# Antibody Fv variants against a cytochrome c oxidase subunit

The binder covers a mostly helical surface on a cytochrome c oxidase subunit from Basidiomycota. An acidic loop leads into a helix bearing basic, aromatic and small polar side chains, and another helix lies beyond it.

Target sequence: MSDSSEQKSYTLQTASFDARFPNQNQTKHCWQNYVDYHRCINAKGEDFVPCKQFFRAYNSLCPNEWIAKWDEQRESNSFPASLEP

Starting Fv: VH: EVQLVQSGAEVKKPGSSVKVSCKASGGNFRHDVISWVRQAPGQGLEWMGVILVKRGTTNYAQKFQGRVTITADESTSTAYMELSSLRSEDTAVYYCARESLGKFEPPGIYWGQGTLVTVSS VL: NFMLTQPHSVSESPGKTVTISCTRSSGKIEYNDIQWYQQRPGSAPTTVIYENNKRPSGVPDRFSGSIDSSSNSASLTISGLKTEDEADYYCQSFLLSRLITVFGGGTKLTVL

Predicted starting complex, target first:
């Protein structure tokens, strides 16, 4: 594992239980960075350099399927959380 | 040390395709962004497209949309660029360039040595 | 989308300082990373500046990068010019959210 801060084995974990995500520590970190990235770029502009840290984190932590789902939800205005700064 | 080694020079006929490879070493290929850039004789750098290796997501410059395909093979740490329907104006040196999105990877952008593709009758 | 505009050429004497500009046509320069590449004749480009002002290992500290919001531009500054610095220089910006790359047209630096 060359980048242990981005992935712990093959199990995602979060701080709180959610039956959709039974190993949720990494899931909550993944979600939080995804949301923080999009809030940051909405407030500051696309690719604002300090926002890049959130992209790097969620790209490393999140399963590809979740990113694709959330990207689709944002594009269709159905994302389940506010992305307003 | 991050290194990118590209496949050798090619001579192609108009209407054919070329596929150039770019093998990465010295980092974590899965977290790489690989761009393809070409340079015609005496000209500047021209972006062709990019792949985000982990997600397999690509984007292509409009000029090349429909003719270029960029792929990556994580098992060999190799990215590929295929350009179809070649014309004489596609004669250029083709470069790959790499940036890691991994938090603990070597910083900066690294370039391959270039691959000359000559398109002639 | 935006363009990055560089002067076609600049020249300066050995030992002096040169600045190569890179002006962004729309949107703000501070909102995207700027990279600078050096390309000597017959060679692949190499990175001299990434993330606006950071140097890769092995790049001398006489190379520096900056951005200026008032002129909406980035600059590559080379102090203590050496004849080996004679090359083409390209600025570049990568828009991570859109997976788009923009290159400047390149600047030929002549050291006379």
């Amino acid at each position: 594992m060359s980048d242990s801060s981005e992935q712990k084995s093959y199990t995602l974990q979060t701080a709180s239980f959610d039956a959709r995500f039974p190993n949720q520590n990494q899931t909550k970190h993944c979600w939080q960075n995804y949301v923080d990235y999009h809030r940051c770029i909405n407030a500051k502009g696309e690719d604002f350099v300090p926002c890049k840290q959130f992209f790097r984190a969620y790209n490393s932590l999140c399963p590809n399927e979740w990113i694709a789902k959330w990207d689709e939800q944002r594009e269709s205005n159905s994302f389940p959380a506010s992305l307003e700064p | 040390e991050v290194q990118l080694v590209q496949s050798g020079a090619e001579v192609k006929k108009p209407g054919s395709s070329v596929k150039v490879s770019c093998k990465a070493s010295g980092g974590n290929f899965r977290h790489d962004v690989i761009s393809w850039v070409r340079q015609a004789p005496g000209q500047g750098l021209e972006w062709m497209g990019v792949i985000l290796v982990k997600r397999g997501t690509t984007n292509y410059a409009q000029k090349f949309q429909g003719r270029v395909t960029i792929t990556a093979d994580e098992s060999t740490s190799t990215a590929y660029m295929e350009l179809s329907s070649l014309r004489s104006e596609d004669t250029a040196v083709y470069y790959c360039a790499r940036e890691s999105l991994g938090k603990f990877e070597p910083p900066g952008i690294y370039w391959g040595q270039g691959t000359l593709v000559t398109v002639s009758s | 989308n935006f363009m990055l505009t560089q002067p076609h050429s600049v020249s300066e004497s050995p030992g002096k300082t040169v600045t190569i500009s890179c002006t962004r046509s729309s949107g703000k320069i501070e909102y995207n990373d700027i990279q600078w590449y050096q390309q000597r004749p017959g060679s692949a480009p190499t990175t001299v500046i990434y993330e606006n002002n950071k140097r890769p290992s092995g790049v001398p500290d006489r190379f520096s990068g900056s951005i200026d919001s008032s002129s909406n531009s980035a600059s590559l500054t080379i102090s203590g010019l050496k004849t080996e610095d004679e090359a083409d220089y390209y600025c570049q910006s990568f828009l991570l959210s859109r997976l788009i790359t923009v290159f400047g047209g390149g600047t030929k630096l002549t050291v006379l």

All structures and effects on binding here are computed, and none is measured. Numbering is sequential along each chain. Binder residues are marked heavy or light, and the template is the best design so far.

At the start, heavy L52, heavy L101 and light L96 surround target F55. Heavy E99, light D33 and light E51 supply acids for target K52 and R56, while heavy K54 hydrogen-bonds to target N59, C62 and N64.

## 1. Heavy G102K

With heavy G102K, predicted affinity about matches the template's. The glycine grazes target R56, whereas the lysine rests against target S60. Heavy K54 and R55 gain contacts, but heavy E99 loses target K52 and heavy L101 loses target F55. These shifts may cancel, and the template stays.

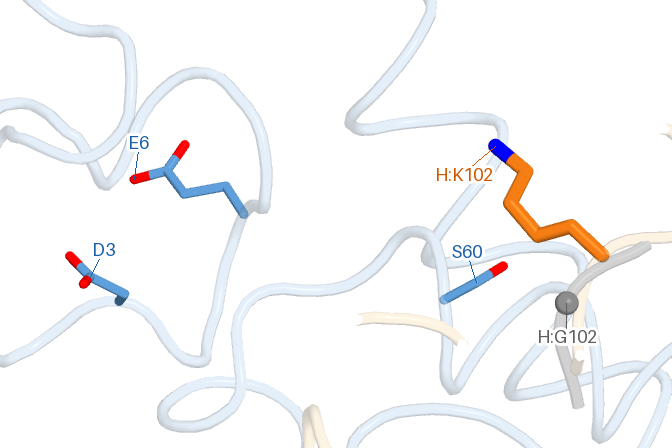
Heavy G102K near target D3, E6 and S60, with the old side chain gray, the new one orange and target residues blue. These views use one predicted model apiece and draw its polar contacts as dashes; the description keeps to bonds found in a majority of the models.

## 2. Heavy R55E

Following heavy R55E, the binder is predicted to bind less tightly. The arginine lies against target I67, and the mutant has no reliably modelled placement. An acid may be unwelcome near target D71.

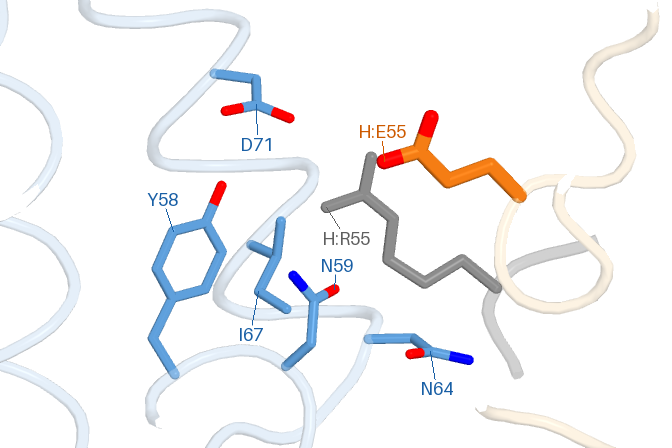
Heavy R55E with target Y58, N59, N64, I67 and D71.

## 3. Heavy H31Y

Mutant heavy H31Y behaves as an improved binder in the model. Histidine only brushes target S60, while the larger tyrosine ring packs against it. Heavy L101 gains a backbone hydrogen bond to target N59, and heavy K103 engages target A57 and S60, though light L96 leaves target K52. Closer seating along this helix may explain the gain. This mutant becomes the template.

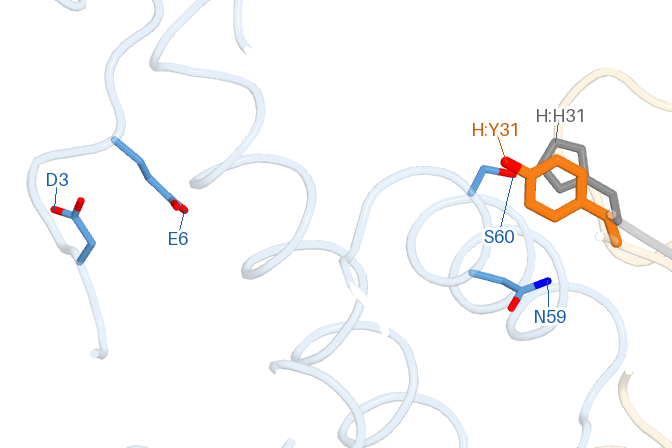
Heavy H31Y with target D3, E6, N59 and S60.

## 4. Light L96D

With light L96D, predicted affinity falls far below the template's. The leucine contacts target F55, and its backbone hydrogen-bonds to target D47. The mutant's placement is uncertain, but aspartate probably removes nonpolar cover from the ring and brings negative charge toward the acidic loop.

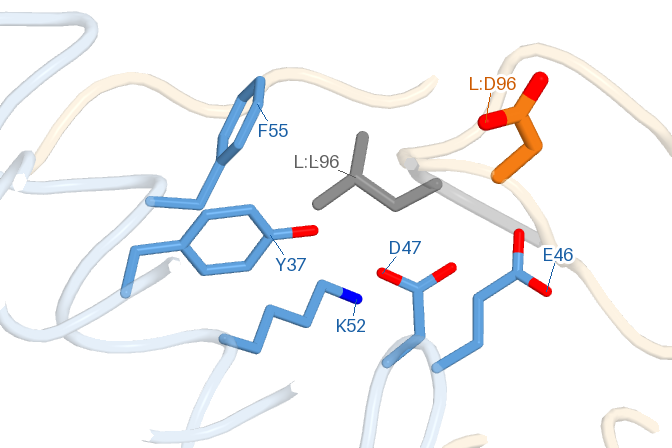
Light L96D, overlaid on the template's pose, with target Y37, E46, D47, K52 and F55.

## 5. Heavy R55N

Following heavy R55N, the binder is expected to bind far less tightly. In the current template, the arginine lies along target N64 and I67 and forms a salt bridge with target D71. No dependable pose emerges for the mutant, whose asparagine presumably lacks the necessary reach and charge.

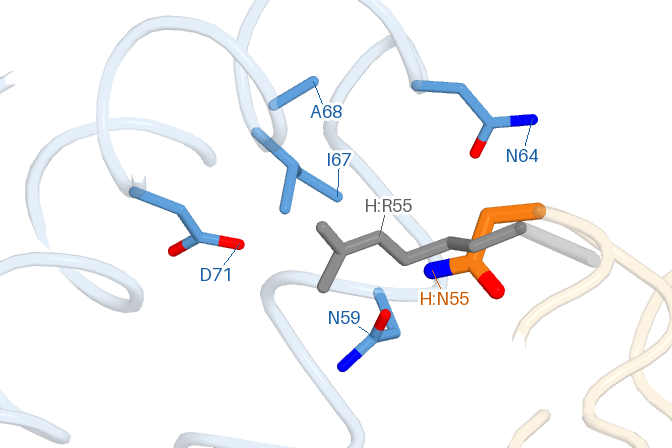
Heavy R55N with target N59, N64, I67, A68 and D71.

## 6. Heavy L101M and light R98S

The mutant carrying heavy L101M and light R98S is modelled as an improved binder. Methionine keeps the leucine's contact with target F55 and backbone bond to target N59, and its longer, flexible chain also reaches target K52. Serine gives up the arginine's salt bridge with target E46 and finds no steady partner. Neither replacement can be credited alone, and both enter the template.

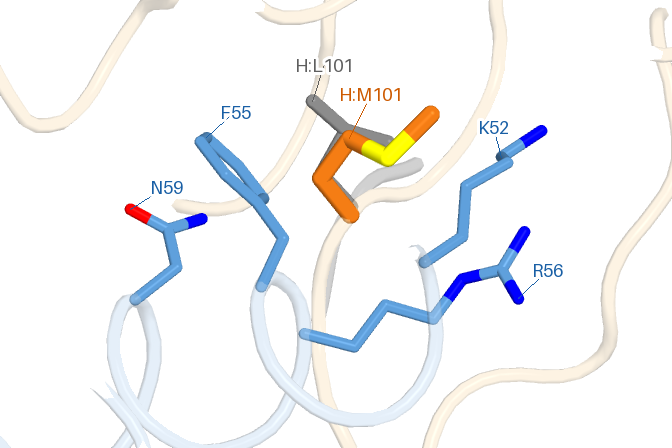
Heavy L101M with target K52, F55, R56 and N59.

## 7. Heavy L52T and heavy S100M

With heavy L52T and heavy S100M, computed affinity drops sharply. The leucine sits against target F55, and the serine skims target R56. The mutant cannot be placed reliably. Threonine may cover the ring poorly, or methionine may crowd its loop.

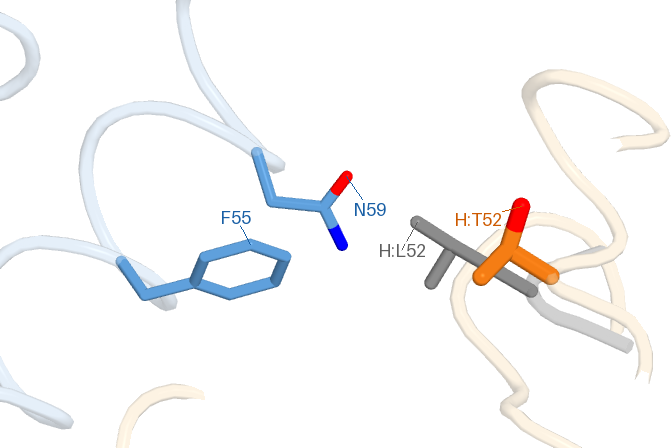
Heavy L52T, overlaid on the template's pose, with target F55 and N59.

## 8. Light D33K

Following light D33K, the binder is predicted to bind much more weakly. The aspartate touches target V49 and pairs with the charge of target K52. The new contacts are uncertain, but lysine likely turns that attraction into repulsion.

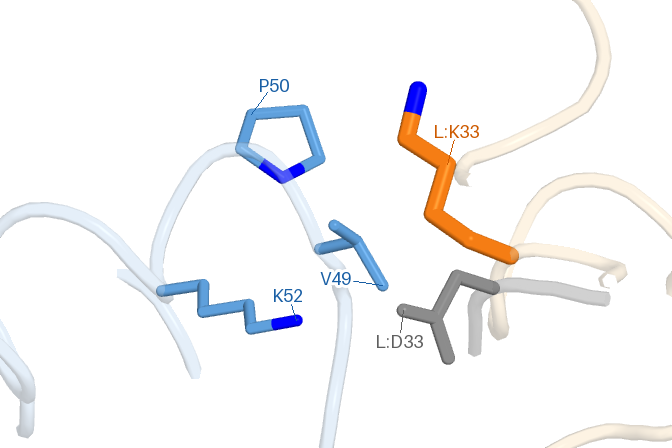
Light D33K with target V49, P50 and K52.

## 9. Light E30L

Mutant light E30L is modelled as roughly equivalent to the template. Glutamate has only glancing contact with target F48 and V49, and leucine just grazes target F48. The position seems too peripheral for this replacement to matter, and the glutamate stays.

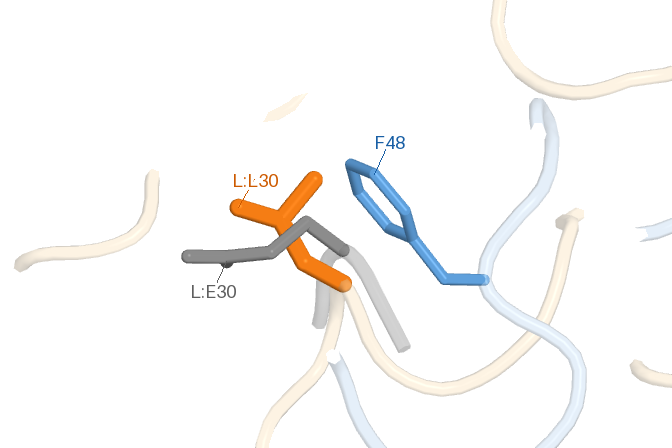
Light E30L beside target F48.

## 10. Heavy S100R and light S97H

With heavy S100R and light S97H, predicted affinity decreases greatly. Heavy S100 brushes target R56, while light S97 sits against target Y37 and bonds through its backbone to target D47. The mutant's pose is unresolved. Arginine could repel target R56, and histidine could be too bulky beside target Y37, but their effects cannot be separated.

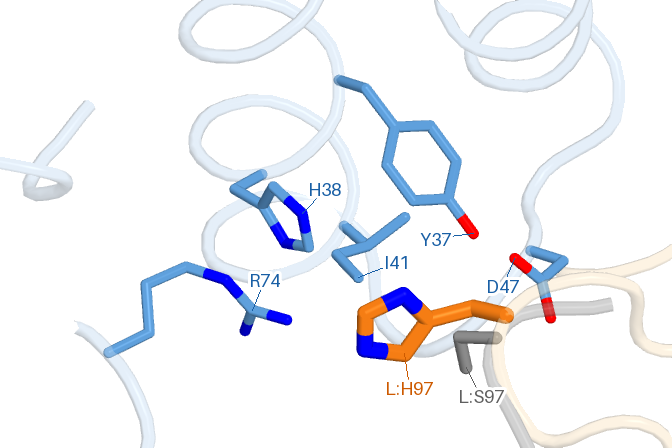
Light S97H, overlaid on the template's pose, with target Y37, H38, I41, D47 and R74.

## 11. Heavy Y31N and light L96I

Following heavy Y31N and light L96I, the binder is expected to bind far less tightly. Tyrosine covers target N59 and S60, whereas asparagine scarcely reaches target N59. Isoleucine retains the leucine's packing against target D47 and F55 but loses the backbone bond to target D47. Either loss, or both, could be responsible.

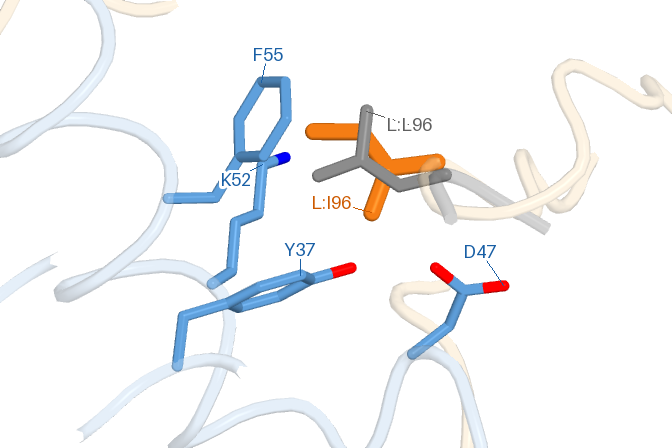
Light L96I with target Y37, D47, K52 and F55.

## 12. Heavy M101Y and light E51Y

The mutant combining heavy M101Y and light E51Y behaves as a severely compromised binder in the model. Methionine fits against target K52 and F55, and glutamate forms a salt bridge with target R56. Neither tyrosine can be located with confidence. A rigid ring may not fit the methionine's space, and losing the acid may also cost.

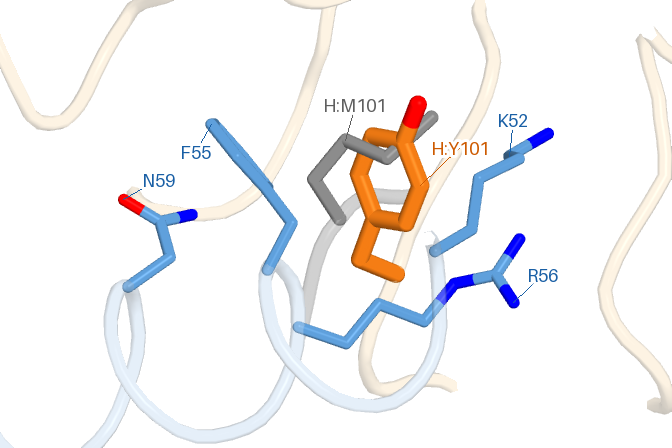
Heavy M101Y, overlaid on the template's pose, with target K52, F55, R56 and N59.

## 13. Heavy R55K

With heavy R55K, computed affinity is far lower than the template's. Arginine contacts target I67 and pairs with target D71, while the lysine mutant has no trustworthy pose. Positive charge alone appears insufficient. Since glutamate and asparagine also fare worse, arginine's length and flat guanidinium group probably matter.

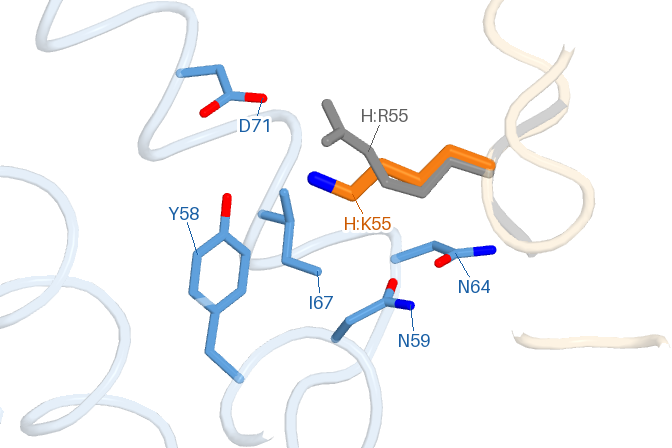
Heavy R55K, overlaid on the template's pose, with target Y58, N59, N64, I67 and D71.

## 14. Light S98T

Following light S98T, the binder is predicted to bind about as tightly as the template. Serine has no stable target contact here, and threonine only skims target D47. The extra methyl seems to add little, and serine is retained.

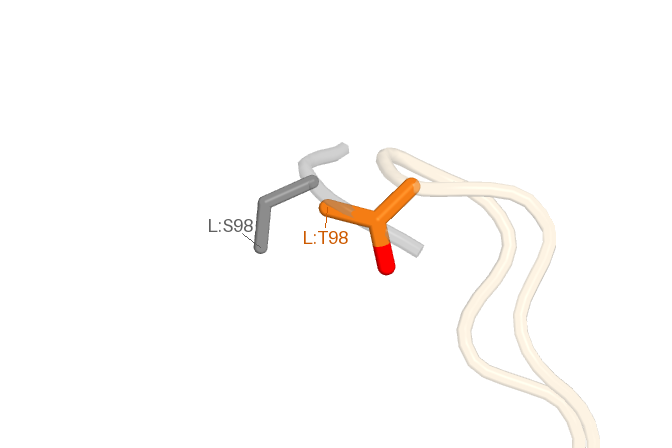
Light S98T, with no target residue close enough to draw.

## 15. Heavy M101Q

Mutant heavy M101Q is modelled as a greatly compromised binder. Methionine nestles against target K52 and F55, with its backbone bonded to target N59. The mutant's contacts cannot be assigned. Glutamine is similar in length but polar, which suggests that this site needs nonpolar packing.

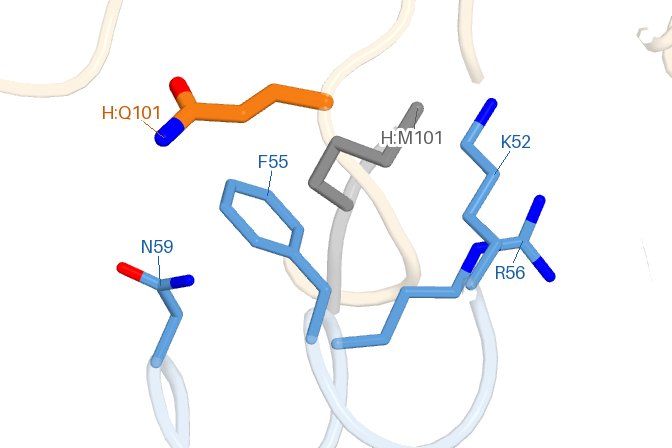
Heavy M101Q with target K52, F55, R56 and N59.

## 16. Heavy Y31D and heavy G102Y

With heavy Y31D and heavy G102Y, predicted affinity falls steeply. The original tyrosine lies over target N59 and S60, and the glycine lightly touches target R56 and S60. The mutant has no clear placement. Removing one ring may sacrifice packing, and adding the other may crowd the helix, although lysine is tolerated at heavy 102 in an earlier template.

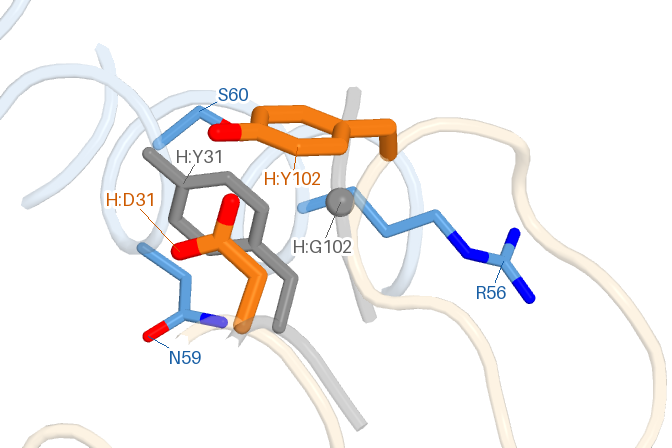
Heavy Y31D and heavy G102Y, overlaid on the template's pose, with target R56, N59 and S60.

## 17. Light N32S

Following light N32S, the binder is predicted to bind far more tightly. Asparagine presses against target E46, while serine only brushes target D47 and V49, so its own contacts do not explain the gain. Elsewhere, light R24 gains a salt bridge and light D33 a backbone hydrogen bond with target D47, which light L96 releases. Light Y31 shifts its packing from target G45 to F48. The smaller side chain may let the acidic loop settle differently against the light chain. This mutant becomes the template.

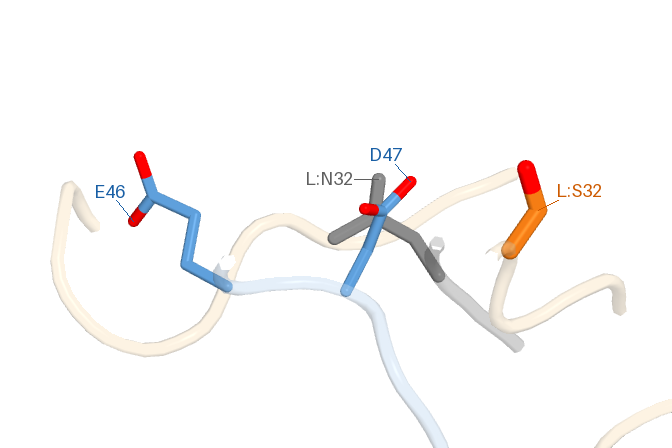
Light N32S with target E46 and D47.

## The final design and what the target favors

The best design carries heavy H31Y, heavy L101M, light N32S and light R98S. It has a confidently modelled interface and is predicted to bind far better than the start.

Final Fv: VH: EVQLVQSGAEVKKPGSSVKVSCKASGGNFRYDVISWVRQAPGQGLEWMGVILVKRGTTNYAQKFQGRVTITADESTSTAYMELSSLRSEDTAVYYCARESMGKFEPPGIYWGQGTLVTVSS VL: NFMLTQPHSVSESPGKTVTISCTRSSGKIEYSDIQWYQQRPGSAPTTVIYENNKRPSGVPDRFSGSIDSSSNSASLTISGLKTEDEADYYCQSFLLSSLITVFGGGTKLTVL

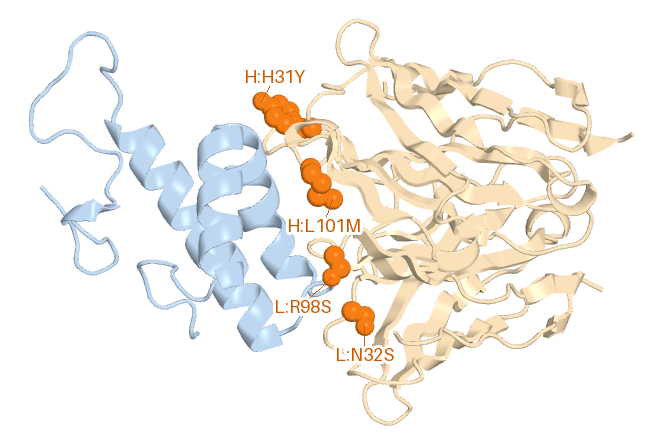
The final complex, with the target pale blue, the binder pale orange and side chains that differ from the start as orange spheres.

The predictions favor nonpolar cover for target F55, from leucines at heavy 52 and light 96 and methionine at heavy 101. Beside it, target K52 and R56 are matched by acids at heavy 99, light 33 and light 51. Farther along, the model prefers tyrosine at heavy 31 over target N59 and S60, and arginine at heavy 55 across target I67 and D71. Heavy K54, never replaced, hydrogen-bonds to the stretch between them.

At target E46 and D47, the predictions favor a small serine at light 32, with light R24 and nearby backbone and serine groups supplying polar partners. Light 30, light 98 and heavy 102 tolerate the single replacements tried, although light S98 hydrogen-bonds to target E46 in the final design and may now be less free.

The predictions argue against polar side chains at heavy 101 or light 96, charge reversal at light 33, and even a conservative lysine at heavy 55. Bulk at heavy 100 or light 97 also looks unfavorable, though that evidence comes only from paired replacements.